The target was an mRNA-decapping enzyme subunit from Saccharomycetales.

Target sequence: MVSEQQNISPQEALGLYKNTLNFNVISRYDPAVKQLLYTTSHCVLYKYDDSSQEWIKTDFQGALTLYLRDFVSPTTPGPFNYSDLQKLFCYGLLLLNRSNPEFFSLGLLPNKITKHYFPHGLNGNGISEMGVEIADNLIMVKNLLGEIYGLWIFNEEDRQKLFKLMSFCLDNEMKQ

Starting minibinder sequence: MTHDERIAMFAEHFGLTYEQAKLVVDSFDGNLSEEQEAEIDRARREFEERYFKNGNEIARPILQ

Here is the predicted structure of the unmutated complex.
Amino acid sequence: MVSEQQNISPQEALGLYKNTLNFNVISRYDPAVKQLLYTTSHCVLYKYDDSSQEWIKTDFQGALTLYLRDFVSPTTPGPFNYSDLQKLFCYGLLLLNRSNPEFFSLGLLPNKITKHYFPHGLNGNGISEMGVEIADNLIMVKNLLGEIYGLWIFNEEDRQKLFKLMSFCLDNEMKQ
Amino acid sequence: MTHDERIAMFAEHFGLTYEQAKLVVDSFDGNLSEEQEAEIDRARREFEERYFKNGNEIARPILQ
Repeated sequence: MVSEQQNISPQEALGLYKNTLNFNVISRYDPAVKQLLYTTSHCVLYKYDDSSQEWIKTDFQGALTLYLRDFVSPTTPGPFNYSDLQKLFCYGLLLLNRSNPEFFSLGLLPNKITKHYFPHGLNGNGISEMGVEIADNLIMVKNLLGEIYGLWIFNEEDRQKLFKLMSFCLDNEMKQ
Repeated sequence: MTHDERIAMFAEHFGLTYEQAKLVVDSFDGNLSEEQEAEIDRARREFEERYFKNGNEIARPILQ
């Protein structure tokens, strides 16, 4: 009889250890982290300033990680308290800044959940469905408040994969 | 800052040993050469020249 542990190579064991360390780092910022999904090493964060109609470079640049969250589905439909909104986020994006130990984060909420809990329109209450688009080196993401961020990603393969994963995250929920 | 200084700062902030922090930093940063880092910086600056407010054309987000 062969145990599951006896089938792990040294390279696999090191990989599992690294994944555990990386998970624990993310969990220090967001305790709801459940599983890391994808990481790219060179991301620069821009924000679209609607008042000036220009892109503004932020101070954040570094590794961007997409992860699954252990989210809470509310049981009661209808008006939702904004203080509970963070518990609904099914996924997270976290940018680990390279220049100092700061984090930028942005939650992803599937649009069907947004429609369910804010059925009387996203107009007038400050909540809008999230969106994601890709152009050039930039993945553009709109949060629930309508703010638009740009994720400049150097690696083209990572950029395409993250765009597809983020699009999936906005179309789906993963509950256990 | 140097790569070693980044690892040490990360270790202190997250309560990790230096060796644990090195594994995490190398995993997130990609462990690139100086030439590769310079290429990334050049690509970023060229992108910024296309998108900063002083240009004649500013990309408008499609999401609106």

All structures and outcomes described here were predicted by computation at the binding interface, not measured.

The first mutant, E48Y, was predicted to bind far more weakly than the starting design, which served as the reference. Binder Glu48, in the third helix, had formed a hydrogen bond with target Tyr46 and a salt bridge with target Lys57. Tyrosine is bulkier and lacks the charge that suited this pair, which may explain the loss, although the mutant could not be placed reliably on the target.

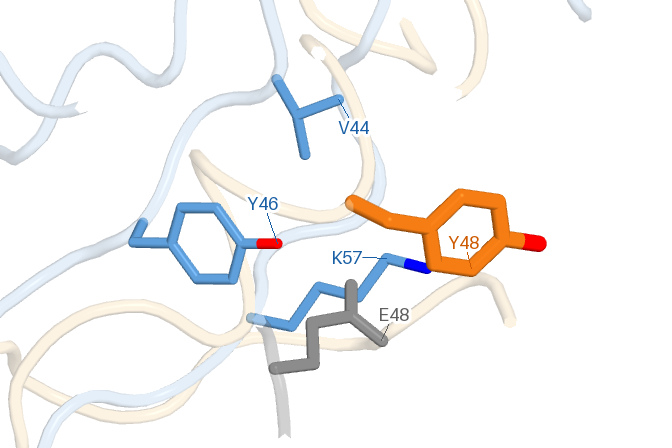
E48Y is laid onto the reference pose, with the old side chain in gray, the new one in orange and target Val44, Tyr46 and Lys57 in blue. Dashes in these pictures mark polar contacts in a single prediction; the description keeps to bonds found in a majority of the models.

With V24L, in the second helix, the modelled interaction became much weaker. Binder Val24 had rested against target Leu21 and Val25, whereas leucine met Val25 and Leu96. Binder Phe10 also lost target Val25, and binder Arg6 lost its hydrogen bond to the backbone of target Asn97. The longer side chain probably crowded a closely fitted hydrophobic patch.

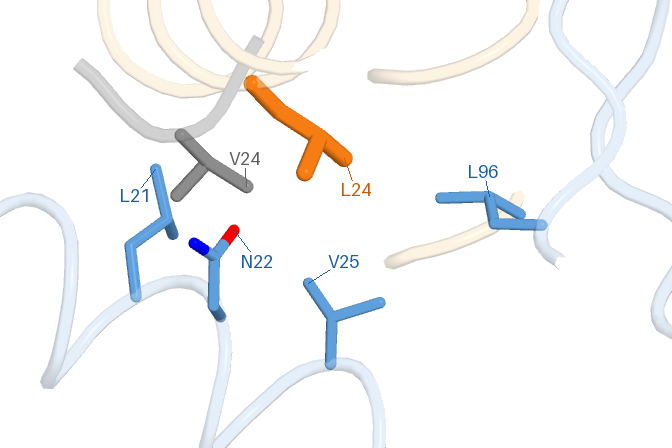
V24L is shown with target Leu21, Asn22, Val25 and Leu96.

The replacement S27T, one turn further along, was disfavored by the calculation. Binder Ser27 had hydrogen-bonded to target Asn22, while threonine only grazed target Lys18, Asn22 and Ser41. Its extra methyl group may have kept the hydroxyl from the orientation that the bond required.

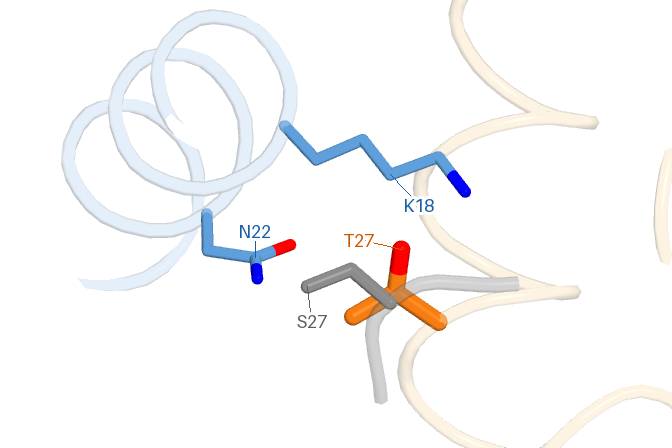
S27T is shown beside target Lys18 and Asn22.

Q20D, in the same helix, was predicted to be harmless. Like binder Gln20, aspartate hydrogen-bonded to target Tyr17 and touched Leu21, so the shorter, charged side chain appeared able to do the same job. It offered no clear gain and was not retained.

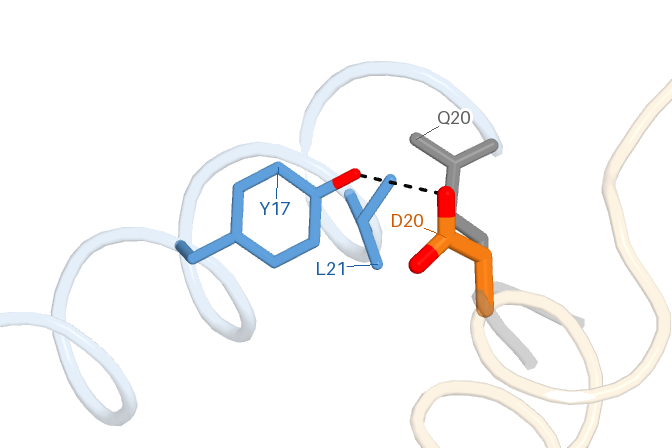
Q20D is shown with target Tyr17 and Leu21.

In the first helix, R6F was expected to hurt considerably. Binder Arg6 had hydrogen-bonded to the backbone of target Asn97 and Arg98, despite lying near the positive charge of the latter. Phenylalanine lay against the target loop from Arg98 to Asn100 but could donate no such bonds, suggesting that surface contact was a poor substitute for them.

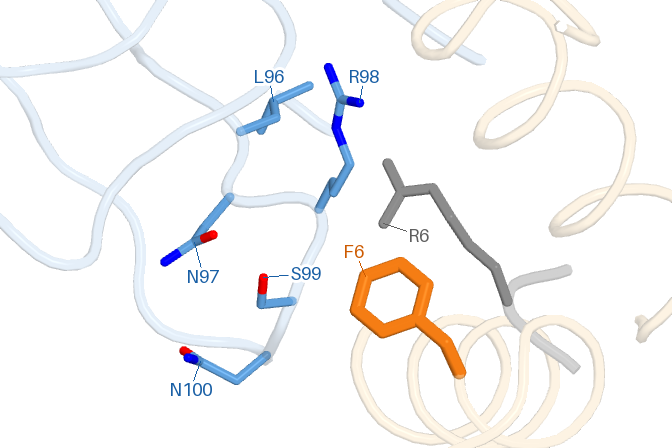
R6F is shown along target residues Leu96 to Asn100.

The F14D mutant left the modelled interaction essentially unchanged. Binder Phe14, in the first helix, had contacted target Val25, Arg28 and Phe103. Aspartate gave up that packing but kept the backbone hydrogen bond to target Arg28 and added a hydrogen bond to target Tyr29, as did binder His13. These polar contacts may have offset the loss of the ring, and the reference stood.

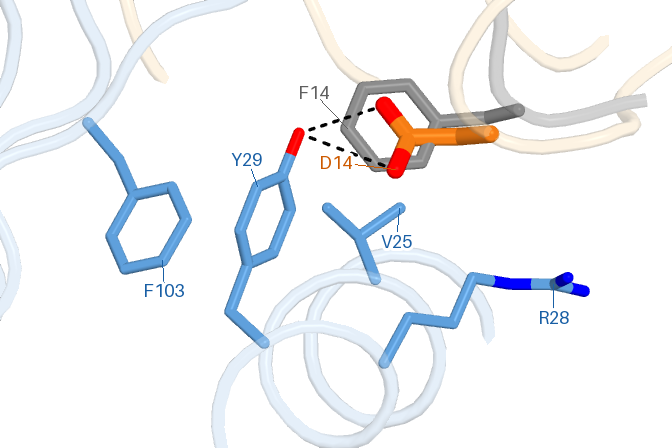
F14D is shown among target Val25, Arg28, Tyr29 and Phe103.

F28Q, in the second helix, was neither favored nor disfavored by the calculation and was set aside. Binder Phe28 had touched target Asn22, Thr39, Ala63 and Leu96. Glutamine preserved the last two contacts and the backbone hydrogen bond to target Ser41, which was apparently enough without an aromatic ring.

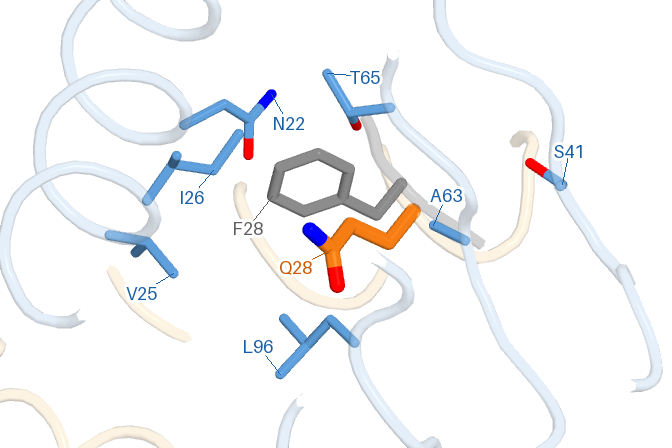
F28Q is shown with target residues including Asn22, Ser41, Ala63 and Leu96.

The Y51L mutant was predicted to bind more tightly and became the reference. In the third helix, binder Tyr51 had leaned on target Trp55, whereas leucine engaged both Trp55 and Tyr46. The backbone hydrogen bond to target Trp55 passed from binder Ala59 to Gly55, and binder Asn56 gained hydrogen bonds to target Tyr48 and the backbone of Gln53. The compact aliphatic side chain plausibly fitted these aromatic strand residues better and let the following binder segment resettle.

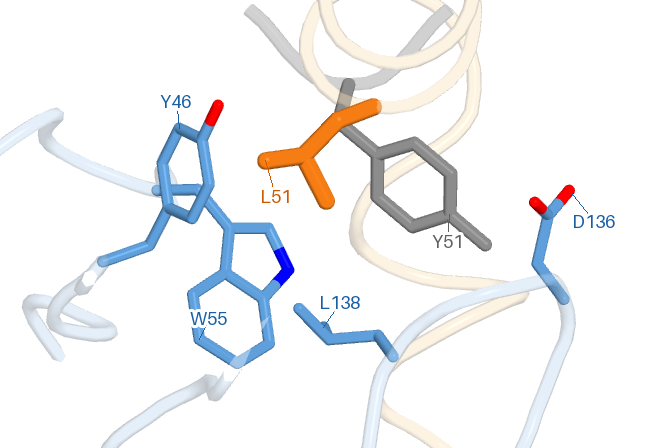
Y51L is shown with target Tyr46, Trp55, Asp136 and Leu138.

On this background, E39T made the modelled interaction much weaker. Binder Glu39, in the third helix, had lain against target Phe154, which threonine scarcely reached. The binder also shifted on the target, and binder Phe10 lost target Leu96. The methylene groups of glutamate may have covered the ring in a way that a short, branched residue, also less suited to a helix, could not.

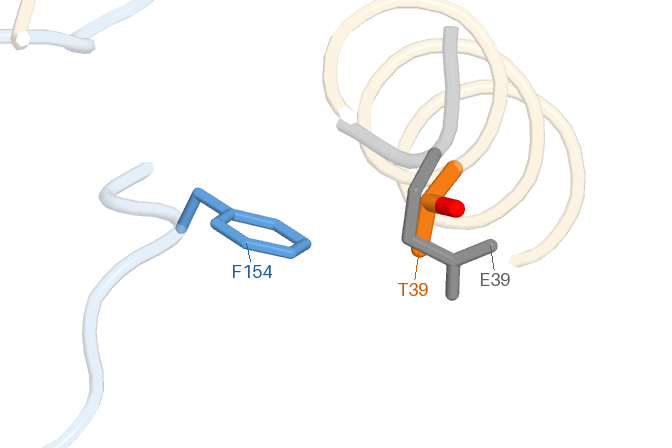
E39T is shown next to target Phe154.

G30Q, in the loop after the second helix, was predicted to be harmful. Binder Gly30 had only brushed target Ser41, and glutamine added both packing and a hydrogen bond there. However, the backbone hydrogen bond between binder Asp29 and target His42 disappeared. The contacts alone did not explain the result; the loop may have needed the conformational freedom of glycine.

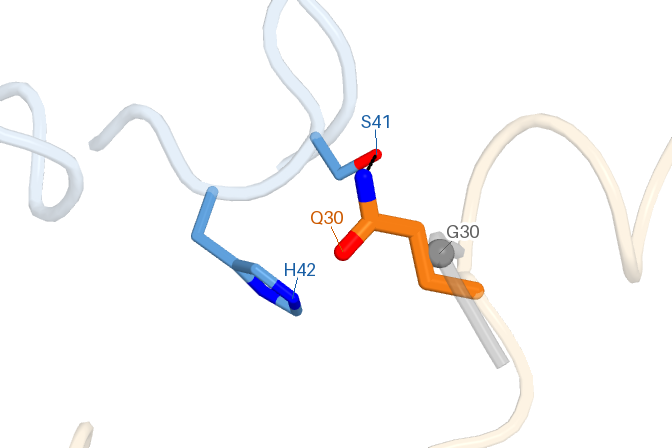
G30Q is shown with target Ser41 and His42.

The replacement N56R made little difference to predicted binding and was not kept. Binder Asn56, in the third helix, had hydrogen-bonded to target Tyr48 and the backbone of Gln53. Arginine instead lay along target Gln53 and hydrogen-bonded to it, seemingly an even exchange.

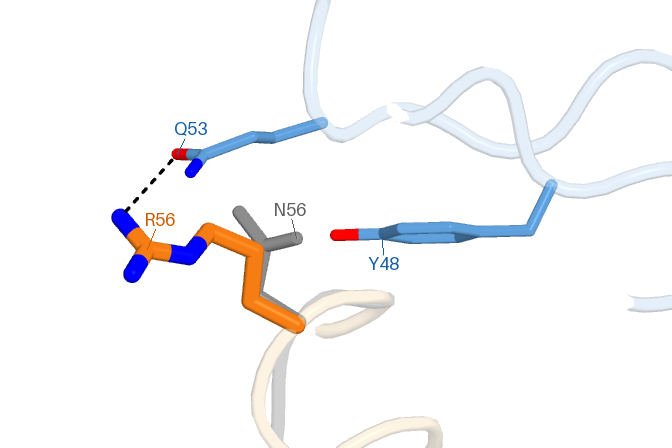
N56R is shown with target Tyr48 and Gln53.

H13Y, in the first helix, was strongly disfavored by the calculation. Both binder His13 and the tyrosine contacted target Pro101, but the mutant sat differently on the target and lost distant contacts, including that between binder Ala59 and target Tyr48. The larger ring may have fitted only by displacing the binder.

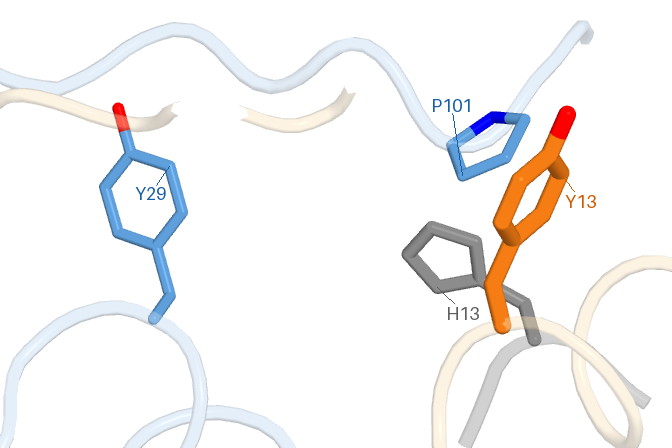
H13Y is shown with target Tyr29 and Pro101.

The F10W mutant was predicted to bind about as well as the reference, which stayed in place. Binder Phe10, in the first helix, had touched target Val25 and Leu96, while tryptophan retained only Leu96. This hydrophobic site appeared to tolerate a larger aromatic group without rewarding it.

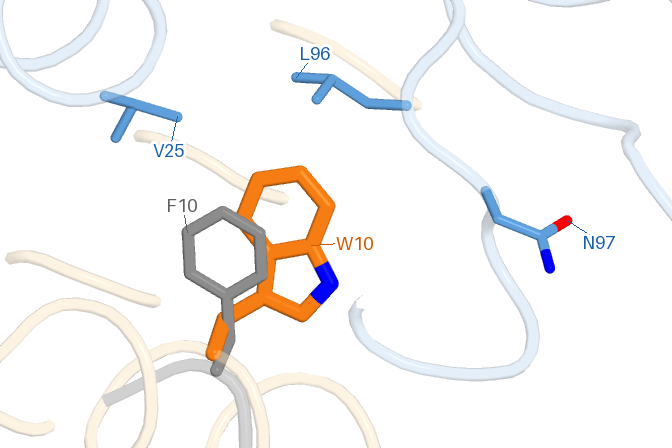
F10W is shown with target Val25, Leu96 and Asn97.

R6Q was expected to hurt binding. In the reference, binder Arg6 still hydrogen-bonded to the backbone of target Arg98, but glutamine made only marginal contact, and the salt bridge from binder Glu37 to Arg98 was also lost. Together with R6F, this suggested that the reach and hydrogen-bond donors of arginine outweighed any repulsion between like charges.

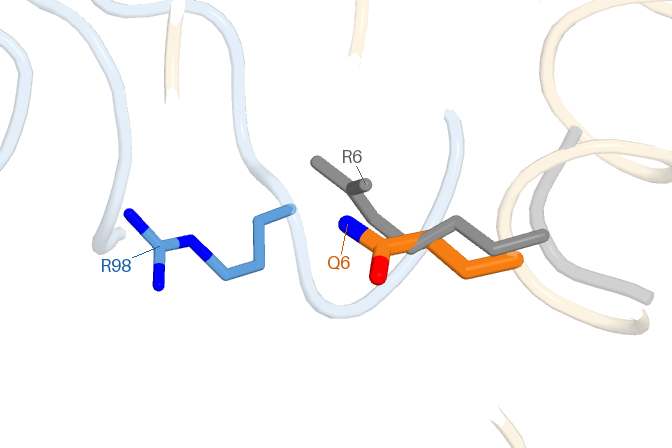
R6Q is shown beside target Arg98.

With D29F, at the end of the second helix, the modelled interaction grew stronger, and the replacement joined Y51L in the reference. Binder Asp29 had formed a salt bridge with target Arg98 and a backbone hydrogen bond with target His42. Phenylalanine exchanged these for packing against target Gly62, Ala63, Leu96, Asn97 and Arg98, while binder Phe28 traded target Leu96 for Val25. Covering this partly nonpolar surface was probably worth more than the charge pair.

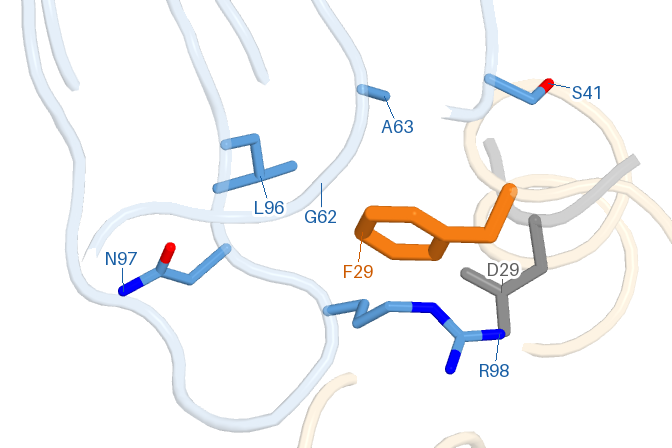
D29F is shown with target Ser41, Gly62, Ala63, Leu96, Asn97 and Arg98.

L63R, near the binder's C-terminus, was predicted to be neutral and was not carried forward. Arginine maintained the contact of binder Leu63 with target Tyr48 and added a salt bridge to target Asp50. The cost of desolvating and ordering a flexible charged side chain may have cancelled that gain.

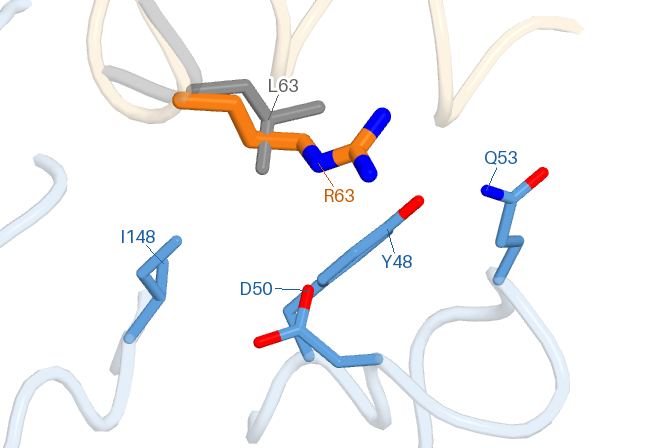
L63R is shown with target Tyr48, Asp50, Gln53 and Ile148.

F52E, in the third helix, had no appreciable effect on the modelled interaction, and the reference was retained. Binder Phe52 had touched target Tyr46 and Trp55, whereas glutamate found no consistent partner. The ring may have been dispensable because binder Leu51 already covered the same two residues.

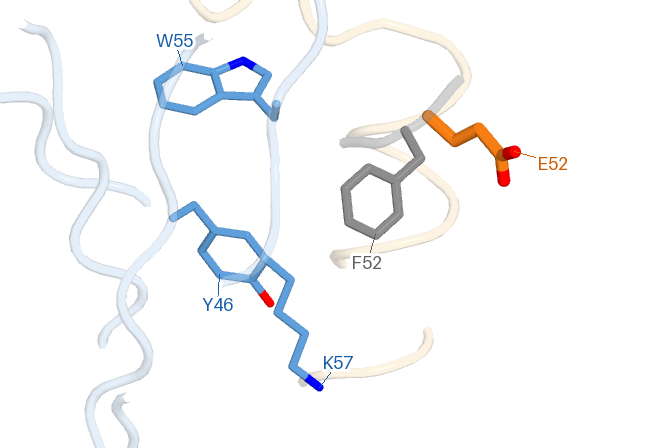
F52E is shown with target Tyr46, Trp55 and Lys57.

The best design overall was Y51L+D29F, which was predicted to bind far more tightly than the starting design, with a confidently modelled interface.

Final minibinder sequence: MTHDERIAMFAEHFGLTYEQAKLVVDSFFGNLSEEQEAEIDRARREFEERLFKNGNEIARPILQ

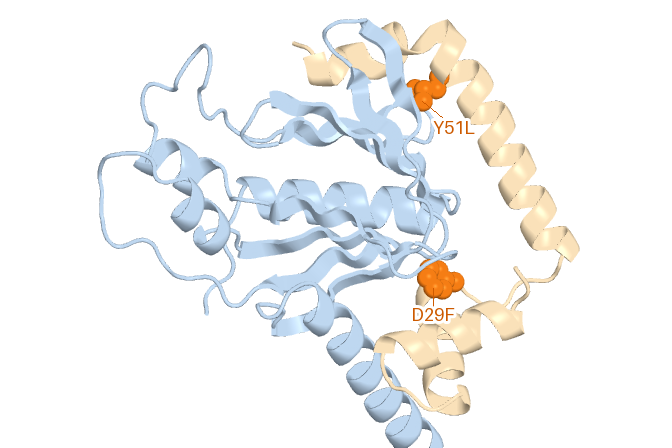
The whole final complex is shown with the target in pale blue, the binder in pale orange and the Y51L+D29F side chains as orange spheres.

Taken together, the predictions favored well-fitted hydrophobic side chains on two parts of the target: binder Phe29 on the surface around target Ala63 and Leu96, and binder Leu51 against target Tyr46 and Trp55. They also favored keeping specific polar partners, namely binder Arg6 for the backbone of target Arg98, binder Ser27 for target Asn22, and binder Glu48 for target Tyr46 and Lys57. The long side chain of binder Glu39 was preferred to threonine beside target Phe154.

The calculations argued against the bulkier residues tried in place of binder His13, Val24, Ser27 and Gly30, and against trading the polar bonds of Arg6 or Glu48 for aromatic rings. Binder positions 10, 14, 20, 28, 52, 56 and 63 each tolerated the one alternative tested, and an added hydrogen bond or salt bridge was not by itself enough to improve predicted binding.